# Mutating a minibinder against N-(5'-phosphoribosyl)anthranilate isomerase

The target was N-(5'-phosphoribosyl)anthranilate isomerase from Campylobacterota.

Target sequence: MKIKICGITNLEDALDAIEAGADAIGFVFYKKSPRYIEAKEARKIVKKLPPFIQTVGLFVNETAENINKICDEALINLAQVYDDNSLIEYEKLRTKYIKVLRAKSKDDILKNANEYILVDAFVEEFGGAGKRVALQWFDNVDCSKFILAGGLNEKNLKELKGYNFFGVDVSSGVEISKGKKDKQKMFNFVKAANEI

Starting binder sequence: QSLRDMSPEELMAEARRRAEAQGNTAALEALQNMSPEELRKMFNDMRGLRAIDSEMTVEDFKEIFGGKYAGKTEVLRALMRP

The predicted pose of the binder on its target:
């Protein structure tokens, strides 16, 4: 299972995530997020990473022109895109990308099982509905191209046993506070992910 | 119909319906002082935050956006509760 640790804001947290066993590091390029990082600062971090670490940039309702500009400056190899406003002319993206799916039903999951996609299990659920309801949509589905995101932590990862997810994505579940990682939580998360 | 796909006017009608069903008088009062366009913008700002972190709360939103939506964020709580 591949592991992405997202919302990296500093070099120490980036290197700790890699030491814990992350396959990918995520940087948030949405200025309103408490995890936002400037492209110049992300570049400084990326230049110091070991050579096989995937670099992912997160974009919310952004244009292809700005995605290209930021990814070039920050040395980002994969753009993770939330494109609710349909702003992206995908044929103009120079950076490899992955879309975010906010599924409303099992049919949405089935329709997207043939491509690599990040699935946010909790975005369309308000109130008390749990991750477990969203996870049931993956029953009897080939999840080998899905990256599961949304509310993951060390305690709930074992629920993914028996699903063949390509990977998992975590941000708040391994933090001390928004934008600051906890080294021990990252190690515990990676250990738990590798045991399923 | 998903909330994100509604017009500003449809979103306001839905917010009122949910607030009434919930007995959320604070949200109903806030809606009286909002335009449909302002509600859509506030909702989109919250969706943007939750796109990155699905666990962002109305309290987090208030801290981040400060006084921009002062007295109006209870409407988000109403919309986030079916």
């Amino acid at each position: 299972m591949k592991i992405k640790i997202c919302g990296i804001t500093n070099l120490e947290d980036a290197l700790d995530a890699i030491e814990a066993g992350a396959d990918a590091i995520g940087f948030v390029f949405y200025k309103k997020s408490p995890r936002y990082i400037e492209a110049k600062e992300a570049r400084k971090i990326v230049k110091k990473l070991p050579p096989f670490i995937q670099t992912v940039g997160l974009f919310v309702n952004e244009t292809a022109e700005n995605i290209n500009k930021i990814c070039d400056e920050a040395l980002i190899n994969l753009a993770q895109v939330y494109d609710d406003n349909s702003l992206i002319e995908y044929e103009k993206l120079r950076t490899k990308y992955i879309k975010v799916l906010r599924a409303k039903s099992k049919d949405d999951i089935l329709k997207n099982a043939n491509e690599y996609i990040l699935v946010d299990a909790f975005v369309e659920e308000f109130g008390g509905a749990g991750k477990r309801v969203a996870l049931q949509w993956f029953d009897n589905v080939d999840c080998s191209k899905f990256i599961l995101a949304g509310g993951l932590n060390e305690k709930n990862l074992k629920e993914l046993k028996g699903y063949n997810f390509f990977g998992v994505d975590v941000s708040s579940g391994v933090e001390i506070s928004k934008g600051k990682k906890d080294k021990q939580k990252m190690f515990n998360f990676v250990k738990a992910a590798n045991e399923i | 119909q998903s909330l994100r796909d509604m017009s500003p006017e449809e979103l306001m009608a839905e917010a009122r319906r949910r607030a009434e069903a919930q007995g959320n008088t604070a949200a109903l009062e806030a809606l009286q002082n909002m335009s449909p366009e302002e509600l859509r913008k506030m909702f989109n700002d919250m969706r943007g935050l939750r796109a990155i972190d699905s666990e962002m709360t109305v309290e987090d939103f208030k801290e981040i956006f400060g006084g921009k939506y002062a007295g109006k964020t209870e409407v988000l709580r109403a919309l986030m509760r079916p």

All structures and binding outcomes described here were computed, not measured.

## Step 1: E55K

The binder loop mutation E55K made predicted binding far weaker than that of the starting design, which remained the incumbent (the best design so far). E55 had rested against target G151 and hydrogen-bonded to S172, whereas the lysine variant could not be placed reliably. A long, positive side chain may suit this site poorly.

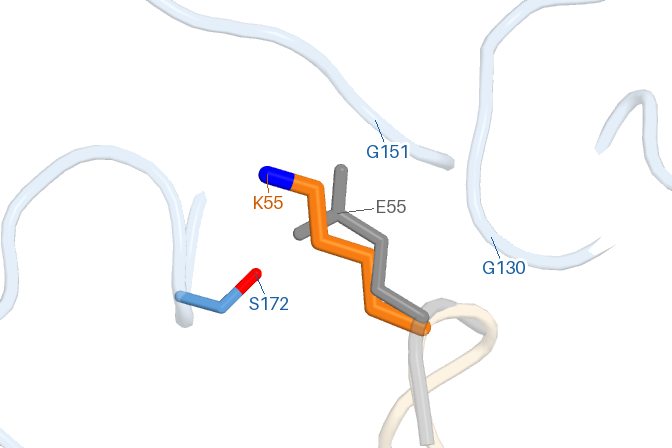
E55K near target G130, G151 and S172, with the old side chain gray, the new one orange and target residues blue. Dashes in these pictures mark polar contacts in a single prediction; the discussion ignores those that don't recur across predictions.

## Step 2: R47A

With R47A, in binder helix 3, predicted binding was essentially unchanged, and the incumbent stayed. The arginine had formed salt bridges with target D84 and E124 but also lay near the positive R102. Alanine only grazed R102 and F126. Lost attraction and relieved repulsion may have roughly cancelled.

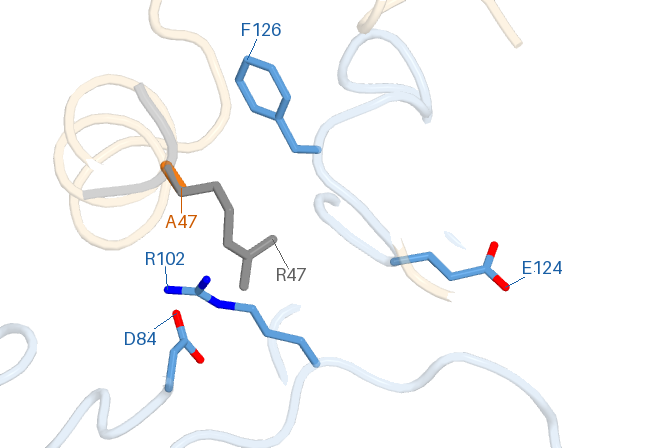
R47A with target D84, R102, E124 and F126.

## Step 3: S54E

The loop mutation S54E weakened the modelled interaction greatly and was discarded. The small serine had sat against target F122, and with glutamate no dependable binding arrangement emerged. The larger side chain may have lacked room, or its charge may have been unwelcome near target D120.

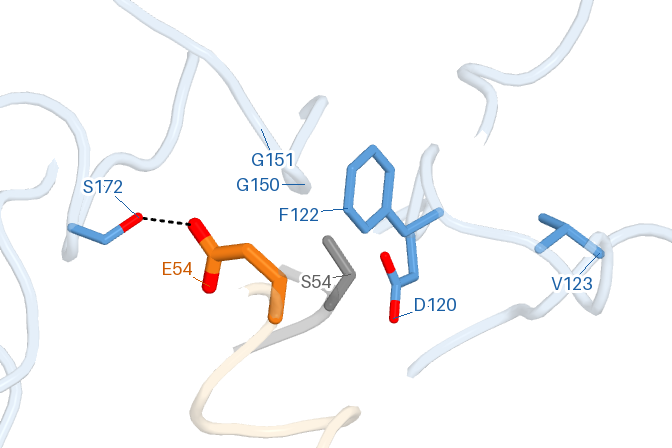
S54E with target D120, F122, V123, G150, G151 and S172.

## Step 4: L3E and D60T

Predicted binding was much weaker when L3E and D60T were combined, and neither was kept. L3, in a binder loop, had made a hydrophobic contact with target F126, while D60, in helix 4, had formed a salt bridge with target K178. The variant's position was uncertain. Burdening a nonpolar contact with a charge or removing the ion pair could each have been responsible.

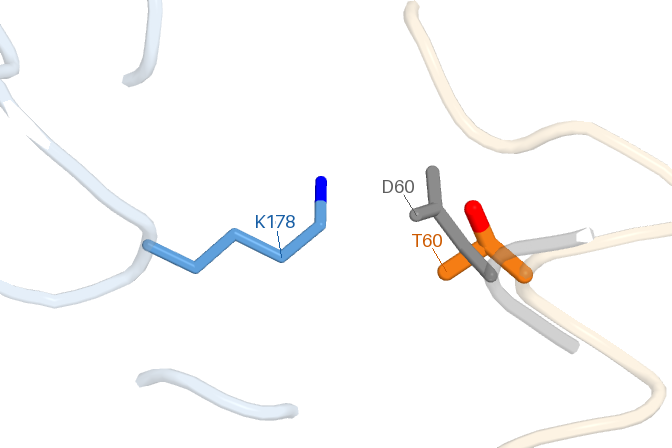
D60T beside target K178.

## Step 5: L49F

L49F, in helix 3, left the modelled interaction far weaker and was rejected. Leucine had lain against target K32, whose long side chain offers some nonpolar surface. Phenylalanine gave no trustworthy model of the complex, suggesting that a rigid ring fitted this surface less well than a branched aliphatic group.

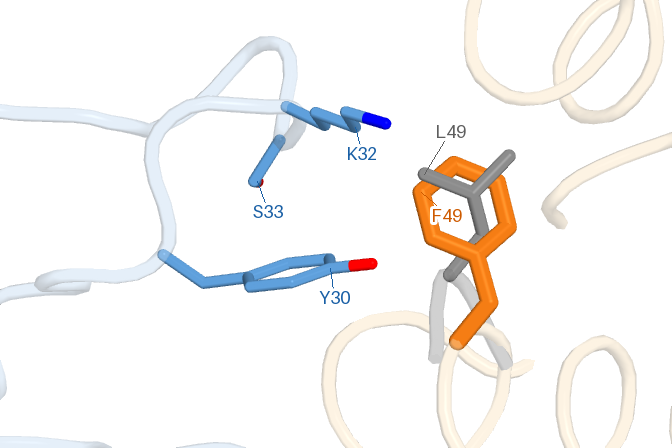
L49F with target Y30, K32 and S33.

## Step 6: L49W and D53K

Together, L49W and D53K made predicted binding much weaker, so the incumbent stood. L49 had touched target K32, and the binder's loop residue D53 had formed a salt bridge with target R35. The variant could not be positioned with confidence. Tryptophan added bulk and lysine would turn attraction into repulsion, but their effects could not be separated.

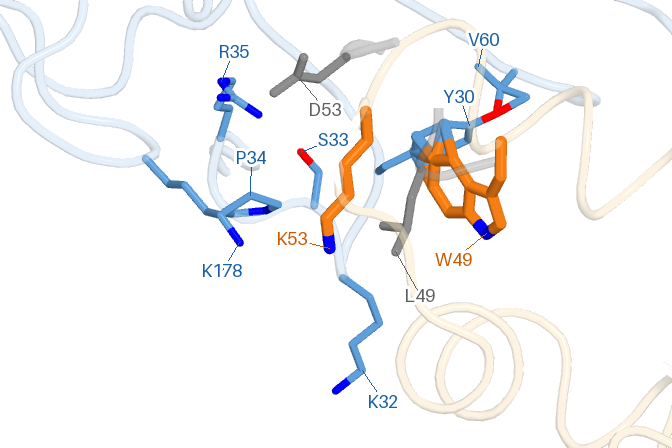
D53K and L49W with target Y30, K32, S33, P34, R35, V60 and K178.

## Step 7: D45P and R47K

The modelled interaction became far weaker with D45P and R47K, both in helix 3, and the pair was dropped. D45 had been paired with target K32, and R47 with D84 and E124; the new contacts could not be determined. Since position 47 had tolerated alanine, suspicion fell on proline, which removes the charge and tends to disrupt helices, although it was not tested alone.

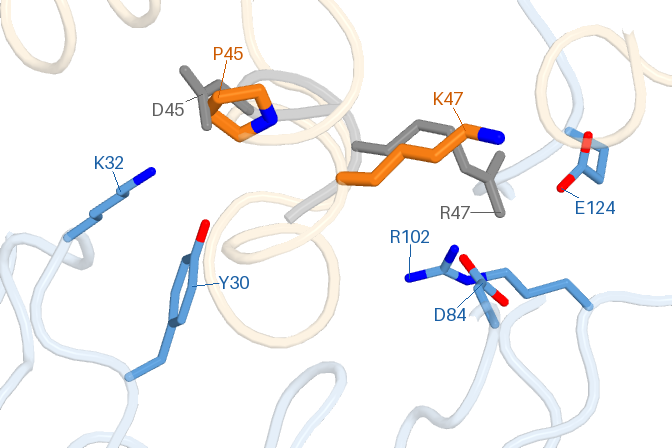
R47K and D45P, laid onto the earlier design's pose, with target Y30, K32, D84, R102 and E124.

## Step 8: G48V and S54L

G48V with S54L also gave much weaker predicted binding and was set aside. G48, in helix 3, had only brushed target Y30 and V60, while S54 had contacted F122. No reliable complex was obtained. Alongside S54E, this hinted that position 54 had little spare room, though valine, a poor helix former, could also have contributed.

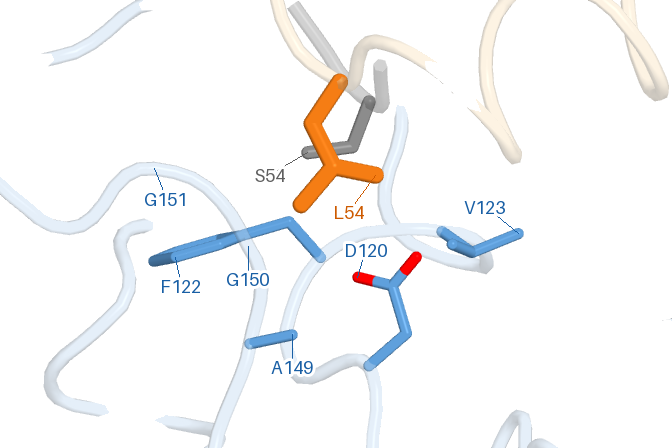
S54L, laid onto the earlier design's pose, with target D120, F122, V123, A149, G150 and G151.

## Step 9: K68E

Predicted binding was stronger with the loop mutation K68E, and this variant became the incumbent. The binder's lysine had stood close to target K32, placing like charges together. Glutamate made only marginal contact with K32, so the gain probably came from relieving repulsion rather than from forming a salt bridge.

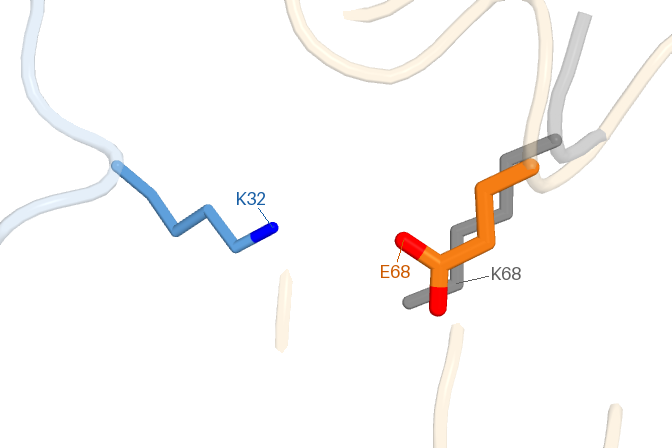
K68E beside target K32.

## Step 10: G48N and I52V

The helix 3 mutations G48N and I52V strengthened the modelled interaction, and both were carried forward. Where glycine had hardly reached the target, asparagine settled against Y30 and V60 and hydrogen-bonded to N61. I52 had contacted target V28, L58 and V60; the shorter valine contacted V28 and Y30.

Elsewhere, binder R47 gained a backbone hydrogen bond with target R102, and binder I64 shifted from target P34 to K32. Filling space with a polar side chain was a plausible benefit, but the credit belonged to the pair.

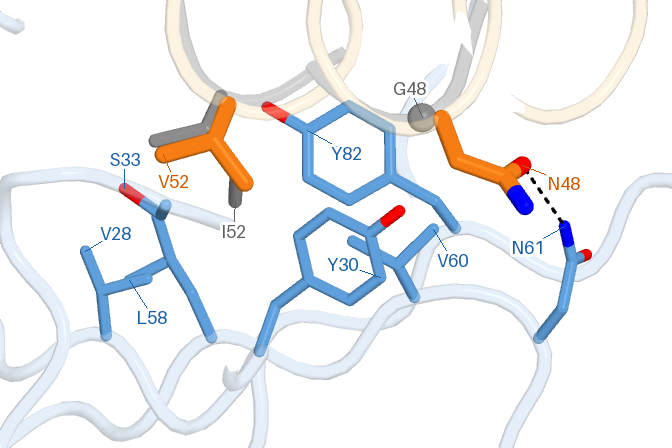
I52V and G48N with target V28, Y30, S33, L58, V60, N61 and Y82.

## Step 11: S2E and R4K

S2E and R4K, in the binder's N-terminal loop, made predicted binding stronger again and entered the incumbent. S2 had hydrogen-bonded to target E125, and R4 had pressed against the like-charged K104. Afterwards, E2 only skimmed K104 and K4 only skimmed D84.

Binder S54 gained a hydrogen bond to target D120 and I64 returned to P34, while F43 and M46 lost contact with target F126. Reduced repulsion near K104 may have helped, but neither mutation was isolated.

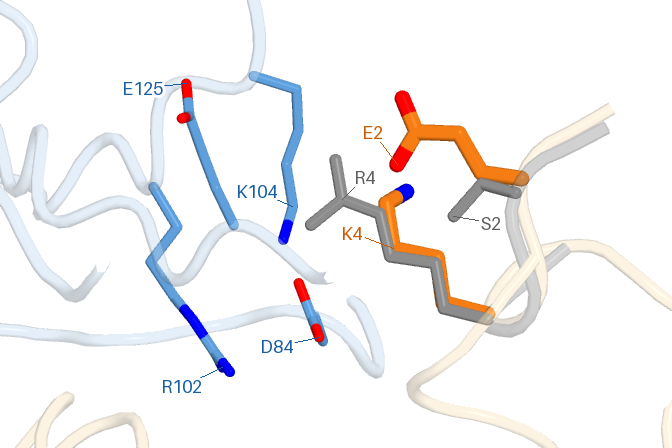
R4K and S2E with target D84, R102, K104 and E125.

## Step 12: M80R

The modelled interaction held about level with M80R, in helix 5, and the mutation was not adopted. Methionine had scarcely touched target E124, whereas arginine lay against it and formed a salt bridge. The cost of taking both charges partly out of water may have offset their attraction.

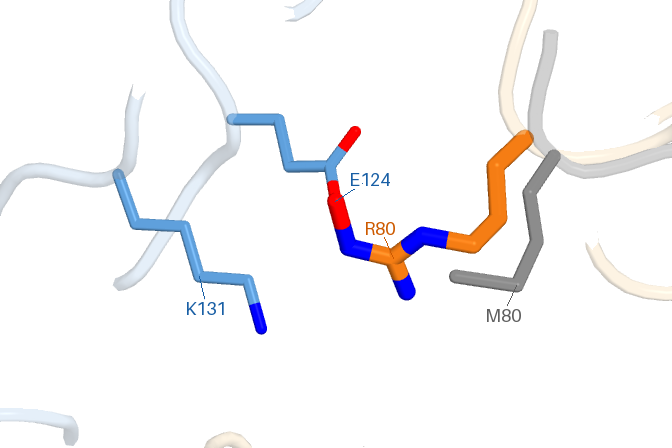
M80R with target E124 and K131.

## Step 13: R50Q and E55G

Combining R50Q and E55G gave stronger predicted binding and a new incumbent. R50, in helix 3, had formed a salt bridge with target E124, while glutamine just grazed R102. E55 had contacted target F122 and G151 and hydrogen-bonded to S172; glycine retained only a faint touch on F122.

These losses did not explain the gain. Binder S54 did acquire a backbone hydrogen bond with target K131, perhaps because glycine let the loop adjust. The result also suggested that E55K had suffered from adding lysine more than from losing glutamate.

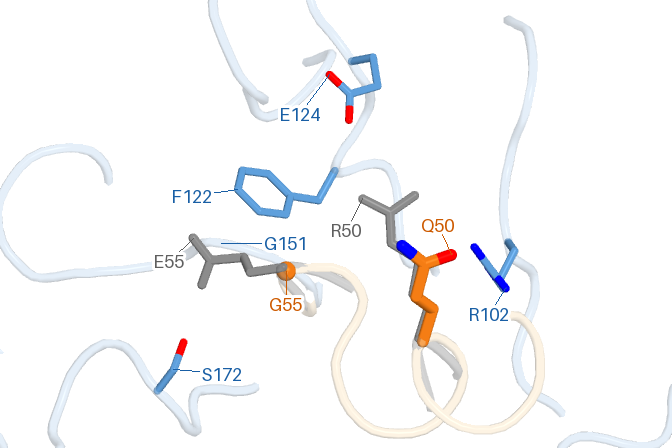
E55G and R50Q with target R102, F122, E124, G151 and S172.

## Step 14: L49F and F65Y

Predicted binding was weaker with L49F and F65Y, so the incumbent was retained. In helix 4, tyrosine contacted target K32 just as F65 had. At position 49, however, leucine's snug contact with K32 gave way to glancing contacts with Y30, K32 and P34. Binder S54 and I64 also left target F122 and P34, respectively. Given step 5, L49F was the likelier cause.

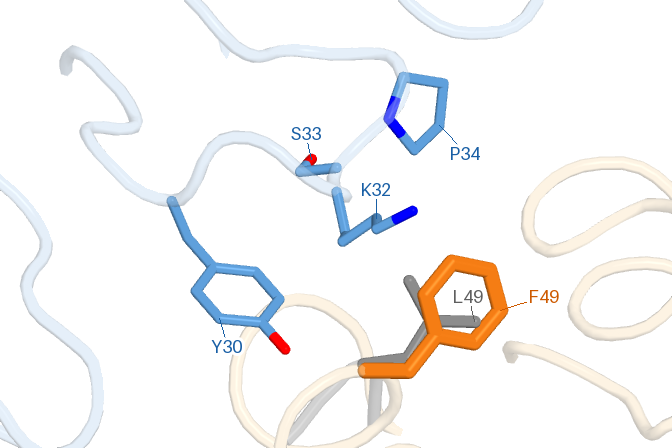
L49F with target Y30, K32, S33 and P34.

## Step 15: D45R and R47K

D45R with R47K weakened the modelled interaction sharply, and neither was kept. In the incumbent, D45 only brushed target Y30, but R47 had a salt bridge with D84, a hydrogen bond to Y82 and a backbone hydrogen bond with R102. The variant had no well-defined placement. Lysine may have been unable to reproduce arginine's bonding, or R45 may have been repelled by target K32.

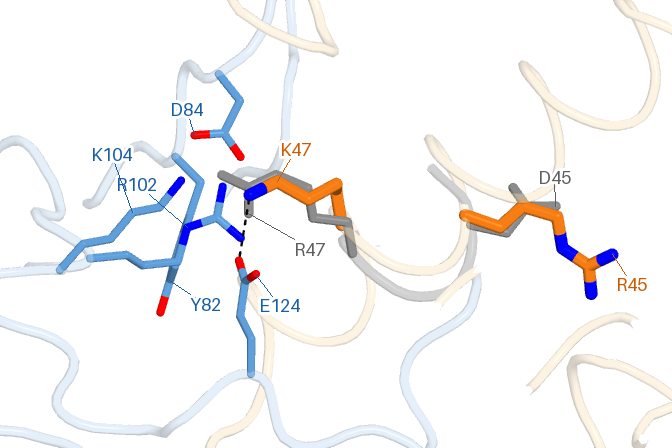
R47K and D45R with target Y82, D84, R102, K104 and E124.

## Step 16: R47H and L49F

With R47H and L49F, predicted binding was far weaker, and the incumbent remained. Histidine kept the hydrogen bonds with target Y82 and R102, but the D84 salt bridge became a hydrogen bond. F49 again met target Y30, K32 and P34 only loosely, and binder I64 lost P34. Because L49F had been harmful alone, histidine's share of the loss was unclear.

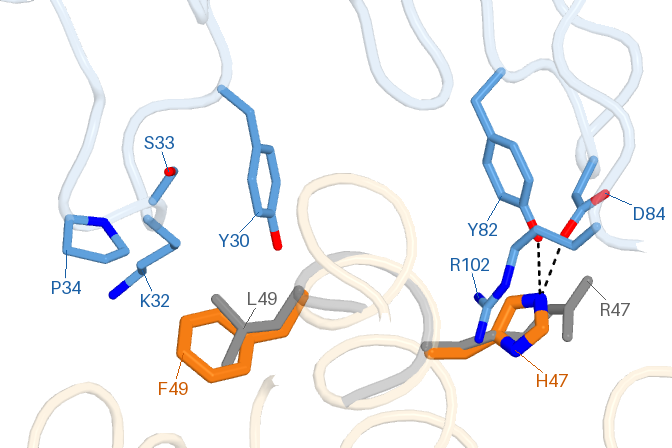
R47H and L49F with target Y30, K32, S33, P34, Y82, D84 and R102.

## The resulting design

The best design came from step 13 and carried S2E, R4K, G48N, R50Q, I52V, E55G and K68E. Its predicted binding was far stronger than at the start, and its interface was modelled with confidence.

Final binder sequence: QELKDMSPEELMAEARRRAEAQGNTAALEALQNMSPEELRKMFNDMRNLQAVDSGMTVEDFKEIFGGEYAGKTEVLRALMRP

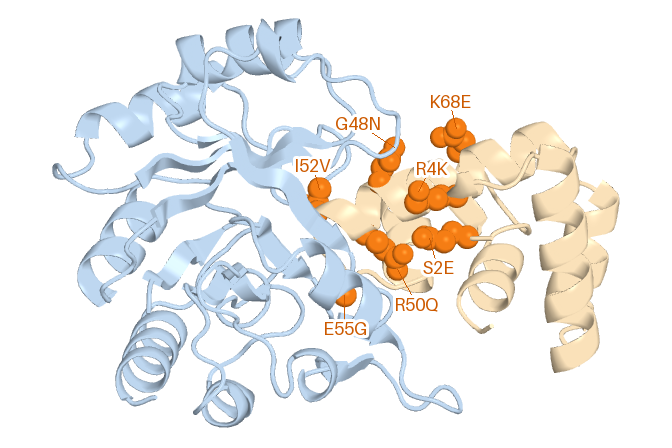
The whole final complex, with the target pale blue, the binder pale orange and side chains that differ from the start as orange spheres.

## What the predictions favored

Helix 3 and the following loop carried most of the interface. The predictions favored compact nonpolar side chains, binder A51 and V52, against target V28, Y30, V60 and Y82, with the polar N48 reaching target N61. They preferred leucine at 49 against target K32 and a small serine at 54 beside target D120, F122 and K131. Binder M56, I64 and F65 supplied nonpolar cover for target P34, K178 and K32.

The favored design also matched charges, with binder D53 facing target R35, D60 facing K178 and R47 facing D84, although alanine had been tolerated at 47 early on. The predictions argued against aromatic rings at 49, larger residues at 54, lysine at 55 and positive charge near target K32. Salt bridges to target E124 appeared dispensable.